Minibinder variants against an OsmC family peroxiredoxin

The target is an OsmC family peroxiredoxin from Bacteroidota.

Target sequence: MTKVTANNGKENYLVEIHSPSGNRIIADEPEEKGGQDKGFSPKELLASALAACTSATVRIFCNRKEWDAKNVHVEIELVEEEGKTIFNRKLQLEGNLDETQRHTLLNVANACPIHKILTHAITVETTLV

Starting binder sequence: SILERMVEEAAEDALYFMQMEGYSEDEAVKLVSNMFSIRFNGDKELYQEFIDRFRAALRRKLQ

The two are predicted to dock like this:
Amino acid sequence: MTKVTANNGKENYLVEIHSPSGNRIIADEPEEKGGQDKGFSPKELLASALAACTSATVRIFCNRKEWDAKNVHVEIELVEEEGKTIFNRKLQLEGNLDETQRHTLLNVANACPIHKILTHAITVETTLV
Amino acid sequence: SILERMVEEAAEDALYFMQMEGYSEDEAVKLVSNMFSIRFNGDKELYQEFIDRFRAALRRKLQ
């Protein structure tokens, strides 16, 4: 089970988020949206989850195969259109990798757990406690 | 043979995704088949033989 806790005081967008083990991040919004730009926006956090998951999945696969990926670079663009959300993912691989290895890694990016979550049906259940 | 090595490699990769990433057998087979598809250079019959053989190899690893 994955759990986080988020707390807002009085500032409209400013949110402090903790993991159970004590890791901490700040969420906010840019000033043009009424925030103070003190942290990632919620949509940037969502894109960040996919970016981190993609990067880690590709890196771990390369290490397992002993493939020379010197850098795994991921860019995520989140675009909202007509009631849907598109994650445009760009994967850039630096290292001594041939065409077959690069093709394999493109498909490996699709294997990351966050990609799977985002491409299947999602339910959000809310309770007031 | 080259095909036999690819079959074994694919079965190991599929098992990895099932164990570490929570894929069903069908999901893992589809993902890994795509990972290997370019190696068959459009030879649909050889590609299908590869898929059938690597799925069988995967099932033996799951027993």

All structures here are computed, and every statement about binding is a prediction drawn from the modelled interface, not a measurement.

Were the binder to take on L31Y, the predicted result would be weaker binding. Leu31, in the binder's second helix, rests against the target's Asn107 and Ala111. The tyrosine keeps Ala111 but trades Asn107 for Asn110. Binder Tyr23 also loses its packing against target Ala111, and binder Met35 leaves target Thr104, which suggests that the larger ring unsettles its neighbours. The starting sequence remains the working design.

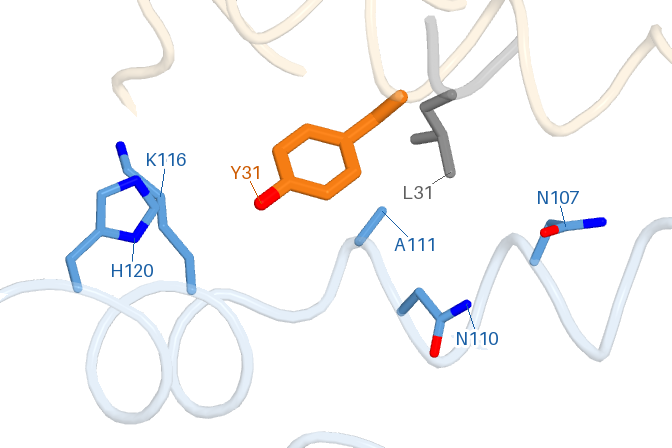
L31Y beside target Asn107, Asn110, Ala111 and Lys116, with the old side chain in gray, the new one in orange and target residues in blue. Throughout, dashed lines are the polar contacts of just the one model drawn; the description keeps to bonds found in a majority of the models.

The Y16L variant looks, in the prediction, like a worse binder than the working design. Tyr16, in the binder's first helix, lies against target Arg64, and an aromatic ring is a natural partner for arginine's flat, charged end. The leucine variant cannot be placed reliably, so its contacts are unknown. Tyr16 stays.

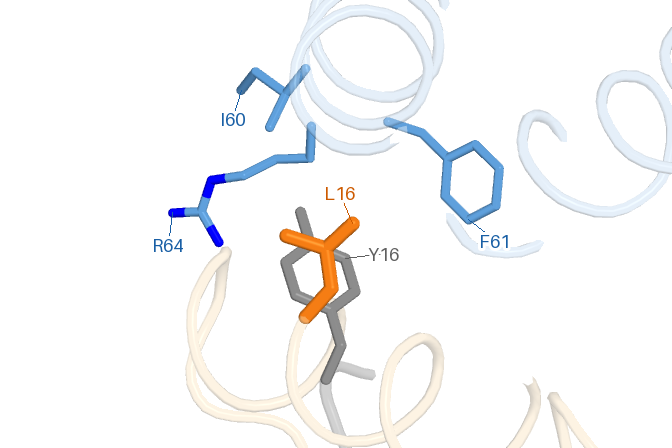
Y16L with target Ile60, Phe61 and Arg64.

N34Y against the working design: predicted weaker. Asn34, in the binder's second helix, only grazes target His103 and Asn107. Tyrosine packs against Asn107, and binder Tyr16 picks up target Ile60. However, the backbone hydrogen bond between binder Glu12 and target Arg64 disappears, as does the contact of binder Met35 with target Val108. These losses may outweigh the new packing, and the mutation is dropped.

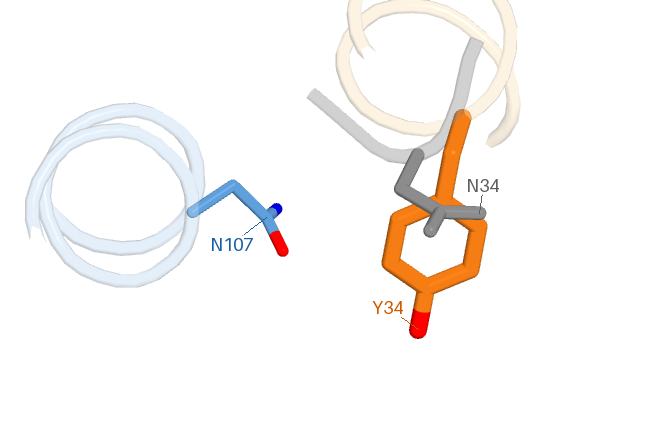
N34Y next to target Asn107.

E9Y in the binder is predicted to weaken binding to the target. Glu9, in the first helix, forms a salt bridge with target Lys65, whereas tyrosine finds no lasting partner. Binder Glu12 again loses its backbone hydrogen bond to target Arg64. Removing a negative charge opposite these basic residues is the likely cost, and Glu9 is kept.

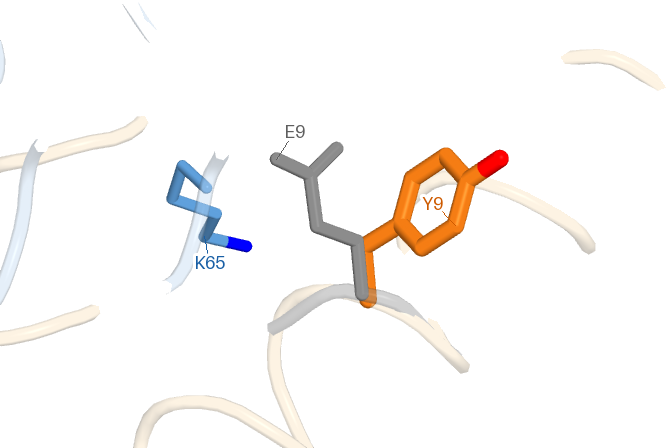
E9Y and target Lys65.

With Y23F, the expected result is an improvement in binding. Tyr23, in the loop between the binder's first and second helices, sits against target Ala111 and hydrogen bonds to the backbone of target Asn110 and Ala111. Phenylalanine keeps the packing and gives up the hydrogen bonding, so the contacts alone do not explain the gain. Possibly those bonds do not repay the cost of taking the hydroxyl out of water. Y23F enters the working design.

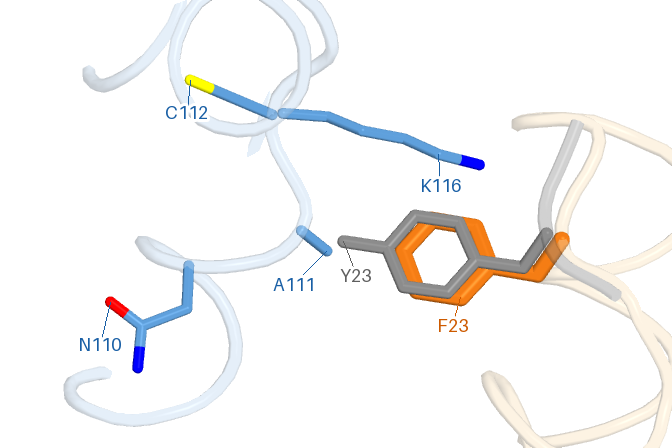
Y23F with target Asn110, Ala111, Cys112 and Lys116.

The D13Y variant is modelled as a far worse binder than the working design. Asp13, in the binder's first helix, touches target Phe61 and forms salt bridges with target Arg64 and Lys65. No dependable placement emerges for the variant, but a bulky, neutral ring cannot supply that charge pairing, which probably accounts for much of the drop. Asp13 is retained.

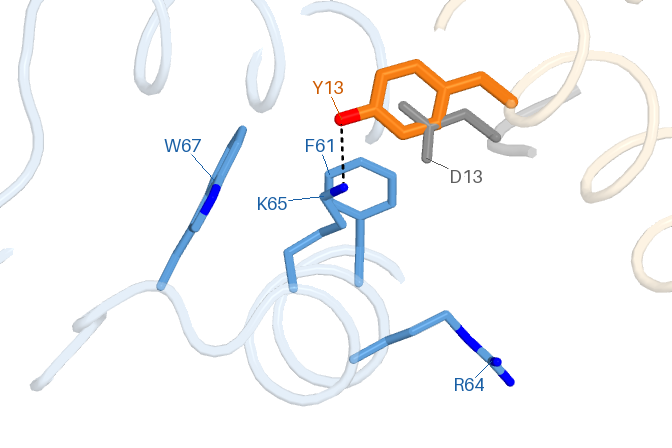
D13Y with target Phe61, Arg64, Lys65 and Trp67.

D13E compared with the working design: much weaker predicted binding. Glutamate preserves the charge, the packing against target Phe61 and the salt bridges to target Arg64 and Lys65. Only the backbone hydrogen bond between binder Glu12 and Arg64 is lost, which hardly explains so large a change. The longer side chain may fit the spacing poorly, so that charge alone is not enough. The mutation is set aside.

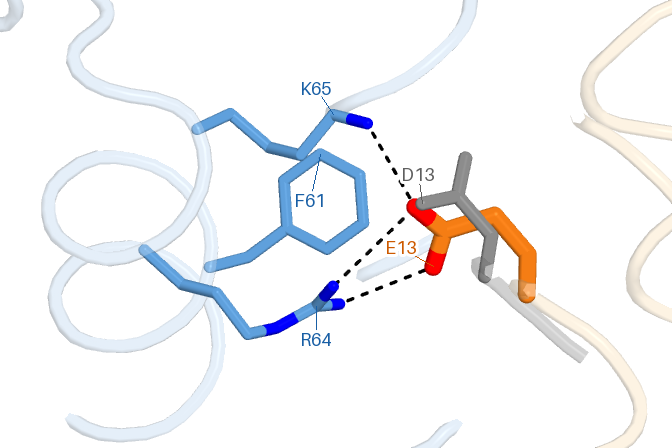
D13E with target Phe61, Arg64 and Lys65.

S37D in the binder strengthens computed binding to the target. Ser37, in the second helix, makes only glancing contact with target His103. Aspartate hydrogen bonds to that histidine, and binder Asn34 gains backbone hydrogen bonds with target His103 and Asn107. A carboxylate is a good acceptor for a histidine ring, and it plausibly steadies this stretch of helix against the target. S37D joins Y23F in the working design.

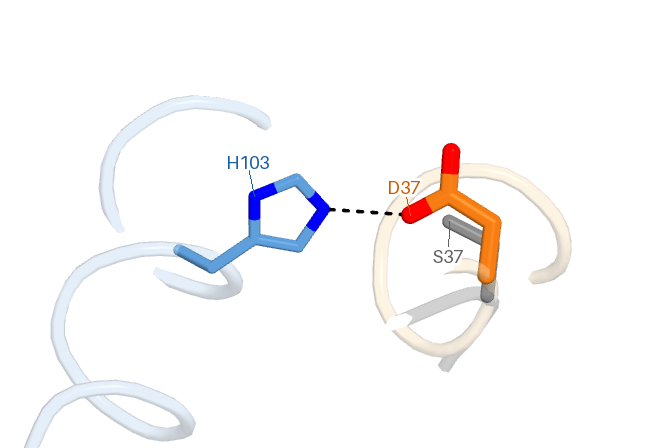
S37D beside target His103.

If the binder took on Y16W, predicted binding would stay about the same. Where binder Tyr16 leans on target Arg64, tryptophan covers Arg64 and also reaches target Ile60 and Phe61. The larger aromatic ring seems an adequate substitute, though its extra contacts bring no clear benefit. The working design keeps tyrosine.

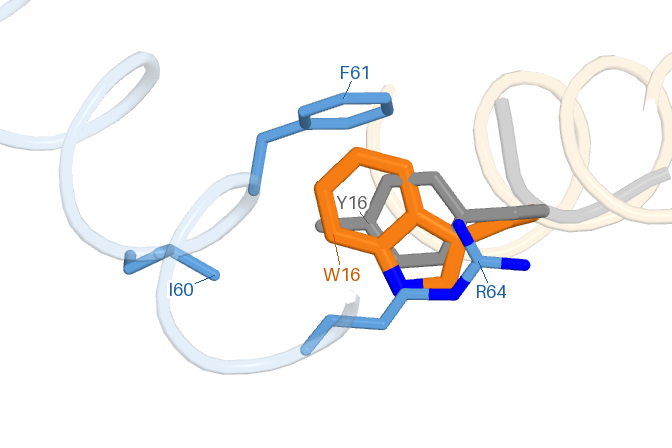
Y16W with target Ile60, Phe61 and Arg64.

The Y16E variant looks like a poorer binder than the working design when modelled. Glutamate still lies along target Arg64 and adds a salt bridge to it, while binder Met35 gains a backbone hydrogen bond with target Thr104. Those gains do not account for a decline. One reading is that an aromatic surface is worth more at this position than another charge pair. Y16E is not adopted.

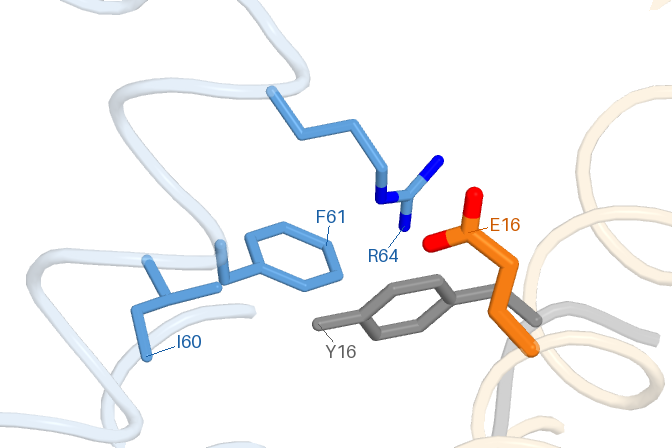
Y16E with target Ile60, Phe61 and Arg64.

E12D against the working design: predicted roughly equivalent. Glu12, in the binder's first helix, now only brushes target Arg64, and the shorter aspartate makes a backbone hydrogen bond with it. The charge is unchanged, and recovering this bond appears to count for little by itself. Glu12 stays.

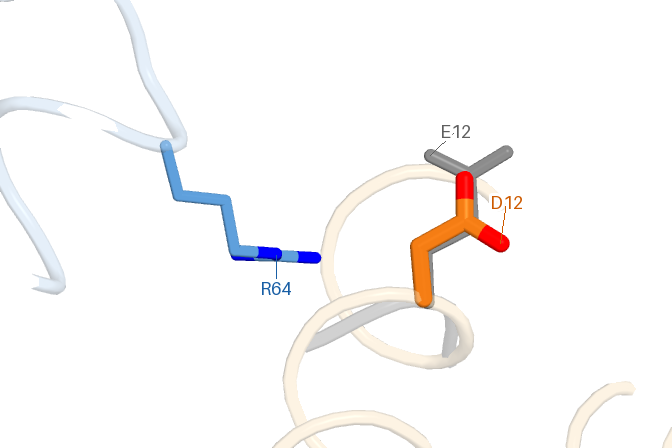
E12D next to target Arg64.

Y16I in the binder is predicted to weaken binding sharply. Isoleucine keeps the tyrosine's contact with target Arg64 and adds target Phe61 and Lys65. Binder Gln19 gains a hydrogen bond to Arg64, and binder Met20 meets target Thr57 and Ile60. In exchange, the salt bridges from binder Glu9 to Lys65 and from binder Asp13 to Arg64 break, along with the backbone hydrogen bond between binder Asn34 and target His103. The branched side chain may shift how the first helix sits, buying packing at the expense of more valuable polar contacts. It is not carried forward.

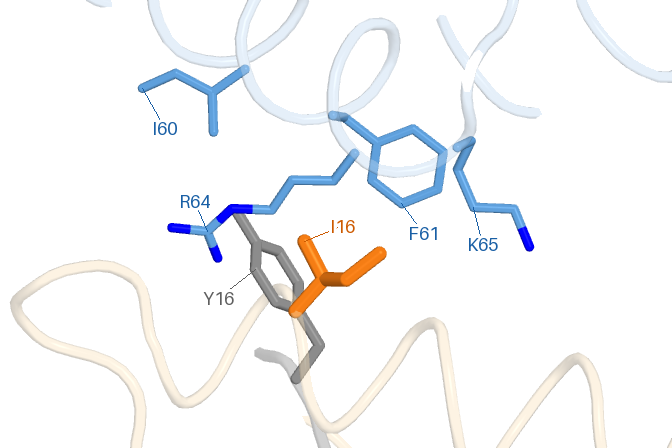
Y16I with target Ile60, Phe61, Arg64 and Lys65.

Were the binder to take on N34Y now, alongside Y23F and S37D, the result would be a large predicted loss of binding. In this background binder Asn34 has backbone hydrogen bonds with target His103 and Asn107. The variant's position on the target is uncertain, so its contacts cannot be read. The penalty may be greater than before because there is now a hydrogen-bonded arrangement for the ring to disturb. Asn34 remains.

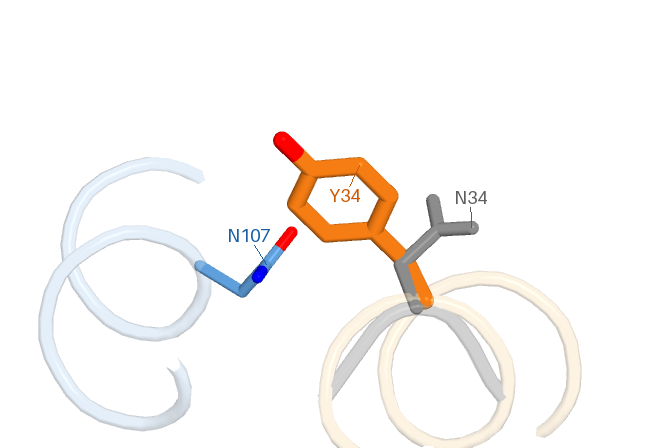
N34Y near target Asn107, with the variant laid onto the earlier design's pose.

The D37Y variant is expected to be a worse binder than the working design. Binder Asp37 hydrogen bonds to target His103, while tyrosine holds no stable contact with the target. The backbone hydrogen bonds of binder Asn34 with target His103 and Asn107 vanish too. Since they arrive and depart with the aspartate, Asp37 probably supports them, and it is kept.

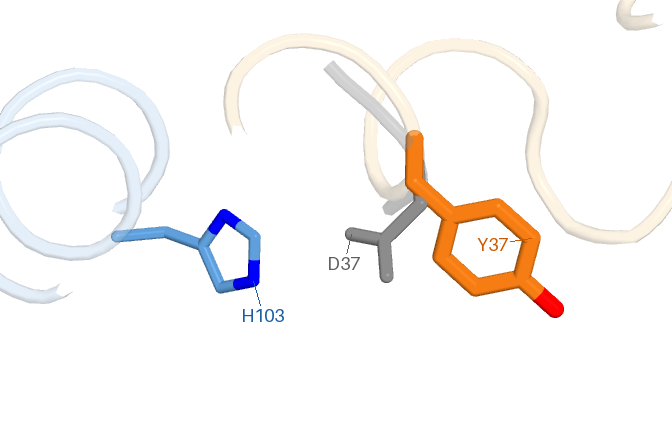
D37Y beside target His103.

L31D compared with the working design: far weaker in the prediction. Binder Leu31 packs against target Asn107. Aspartate gives that up for a salt bridge with target Lys116, and binder Glu27 loses its own bridge to the same lysine. Binder Glu9 gains packing against target Lys65, and binder Met35 a backbone hydrogen bond with target Thr104, but these do not compensate. The variant seems to sacrifice a nonpolar side chain merely to change the lysine's partner. Leu31 stays.

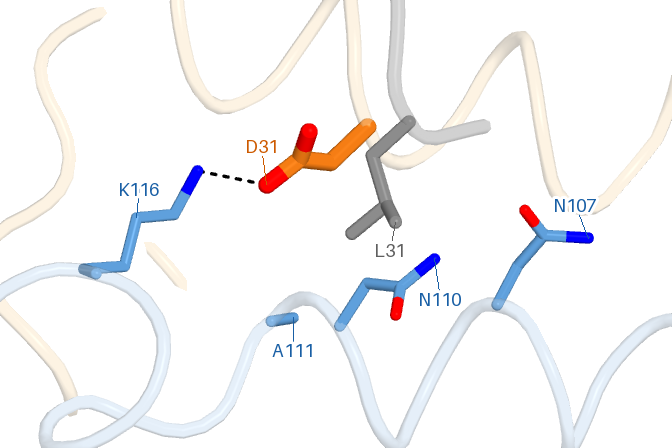
L31D with target Asn107, Asn110, Ala111 and Lys116.

D13W in the binder greatly weakens modelled binding to the target. It removes the aspartate that sits against target Phe61 and pairs with target Arg64 and Lys65, and the resulting complex is too uncertain to describe. Taken with the tyrosine and glutamate results, this suggests that the site needs a side chain that is both short and acidic. The working design is unchanged.

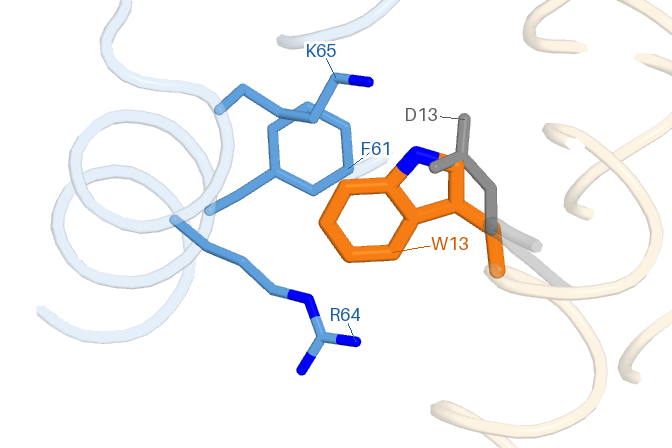
D13W with target Phe61, Arg64 and Lys65.

Giving the binder E21Y results in a predicted improvement in binding. Glu21, at the end of the binder's first helix, scarcely reaches target Ala111, Pro113 and Lys116. Tyrosine settles against target Thr57 and Pro113. Aromatic rings stack well on proline, so the gain plausibly comes from replacing a little-used charge with a surface that fits this patch. E21Y is carried forward.

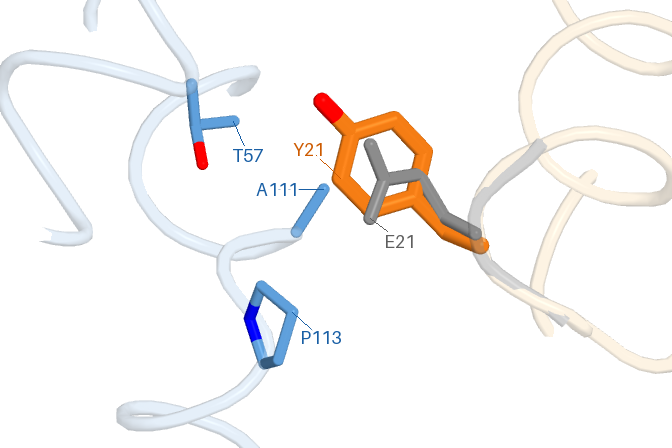
E21Y with target Thr57, Ala111 and Pro113.

The best design overall is E21Y+Y23F+S37D. It is predicted to bind far better than the starting design, and its interface is modelled with confidence.

Final binder sequence: SILERMVEEAAEDALYFMQMYGFSEDEAVKLVSNMFDIRFNGDKELYQEFIDRFRAALRRKLQ

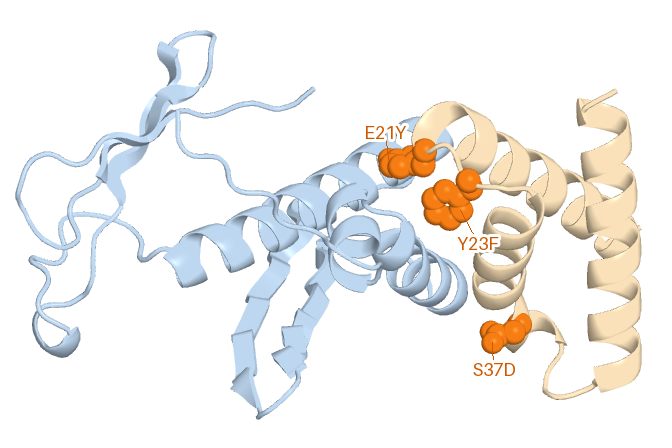
The whole final complex, with the target in pale blue, the binder in pale orange and the side chains of E21Y+Y23F+S37D as orange spheres.

The predictions favor a binder that meets the target's Arg64 and Lys65 with acidic side chains: glutamate at binder position 9 and, above all, aspartate at 13, where even glutamate is costly. Next to these, binder position 16 does best with an aromatic ring against Arg64. Tyrosine and tryptophan serve about equally, while leucine, glutamate and especially isoleucine fall short. Around the binder's loop, the predictions favor tyrosine at 21 against target Thr57 and Pro113, and phenylalanine at 23 against target Ala111 and Lys116.

Along the binder's second helix, the favored residues are leucine at 31 against target Asn107, and compact polar side chains at 34 and 37, with asparagine near target His103 and Asn107 and aspartate bonded to His103. The modelled interface also includes binder Phe17 on target Phe61, Val108 and Ala111, binder Glu27 paired with target Lys116, binder Met35 on target Phe61, Thr104 and Asn107, and binder Ile38 and Arg39 on target His103 and Thr100 respectively. No variant tests those positions, so their preferences remain open.

The predictions argue against large rings at binder positions 9, 13, 31, 34 and 37, and against an acid at 31 that competes for target Lys116. They also discourage adding contacts for their own sake, especially where new packing displaces the salt bridges to target Arg64 and Lys65.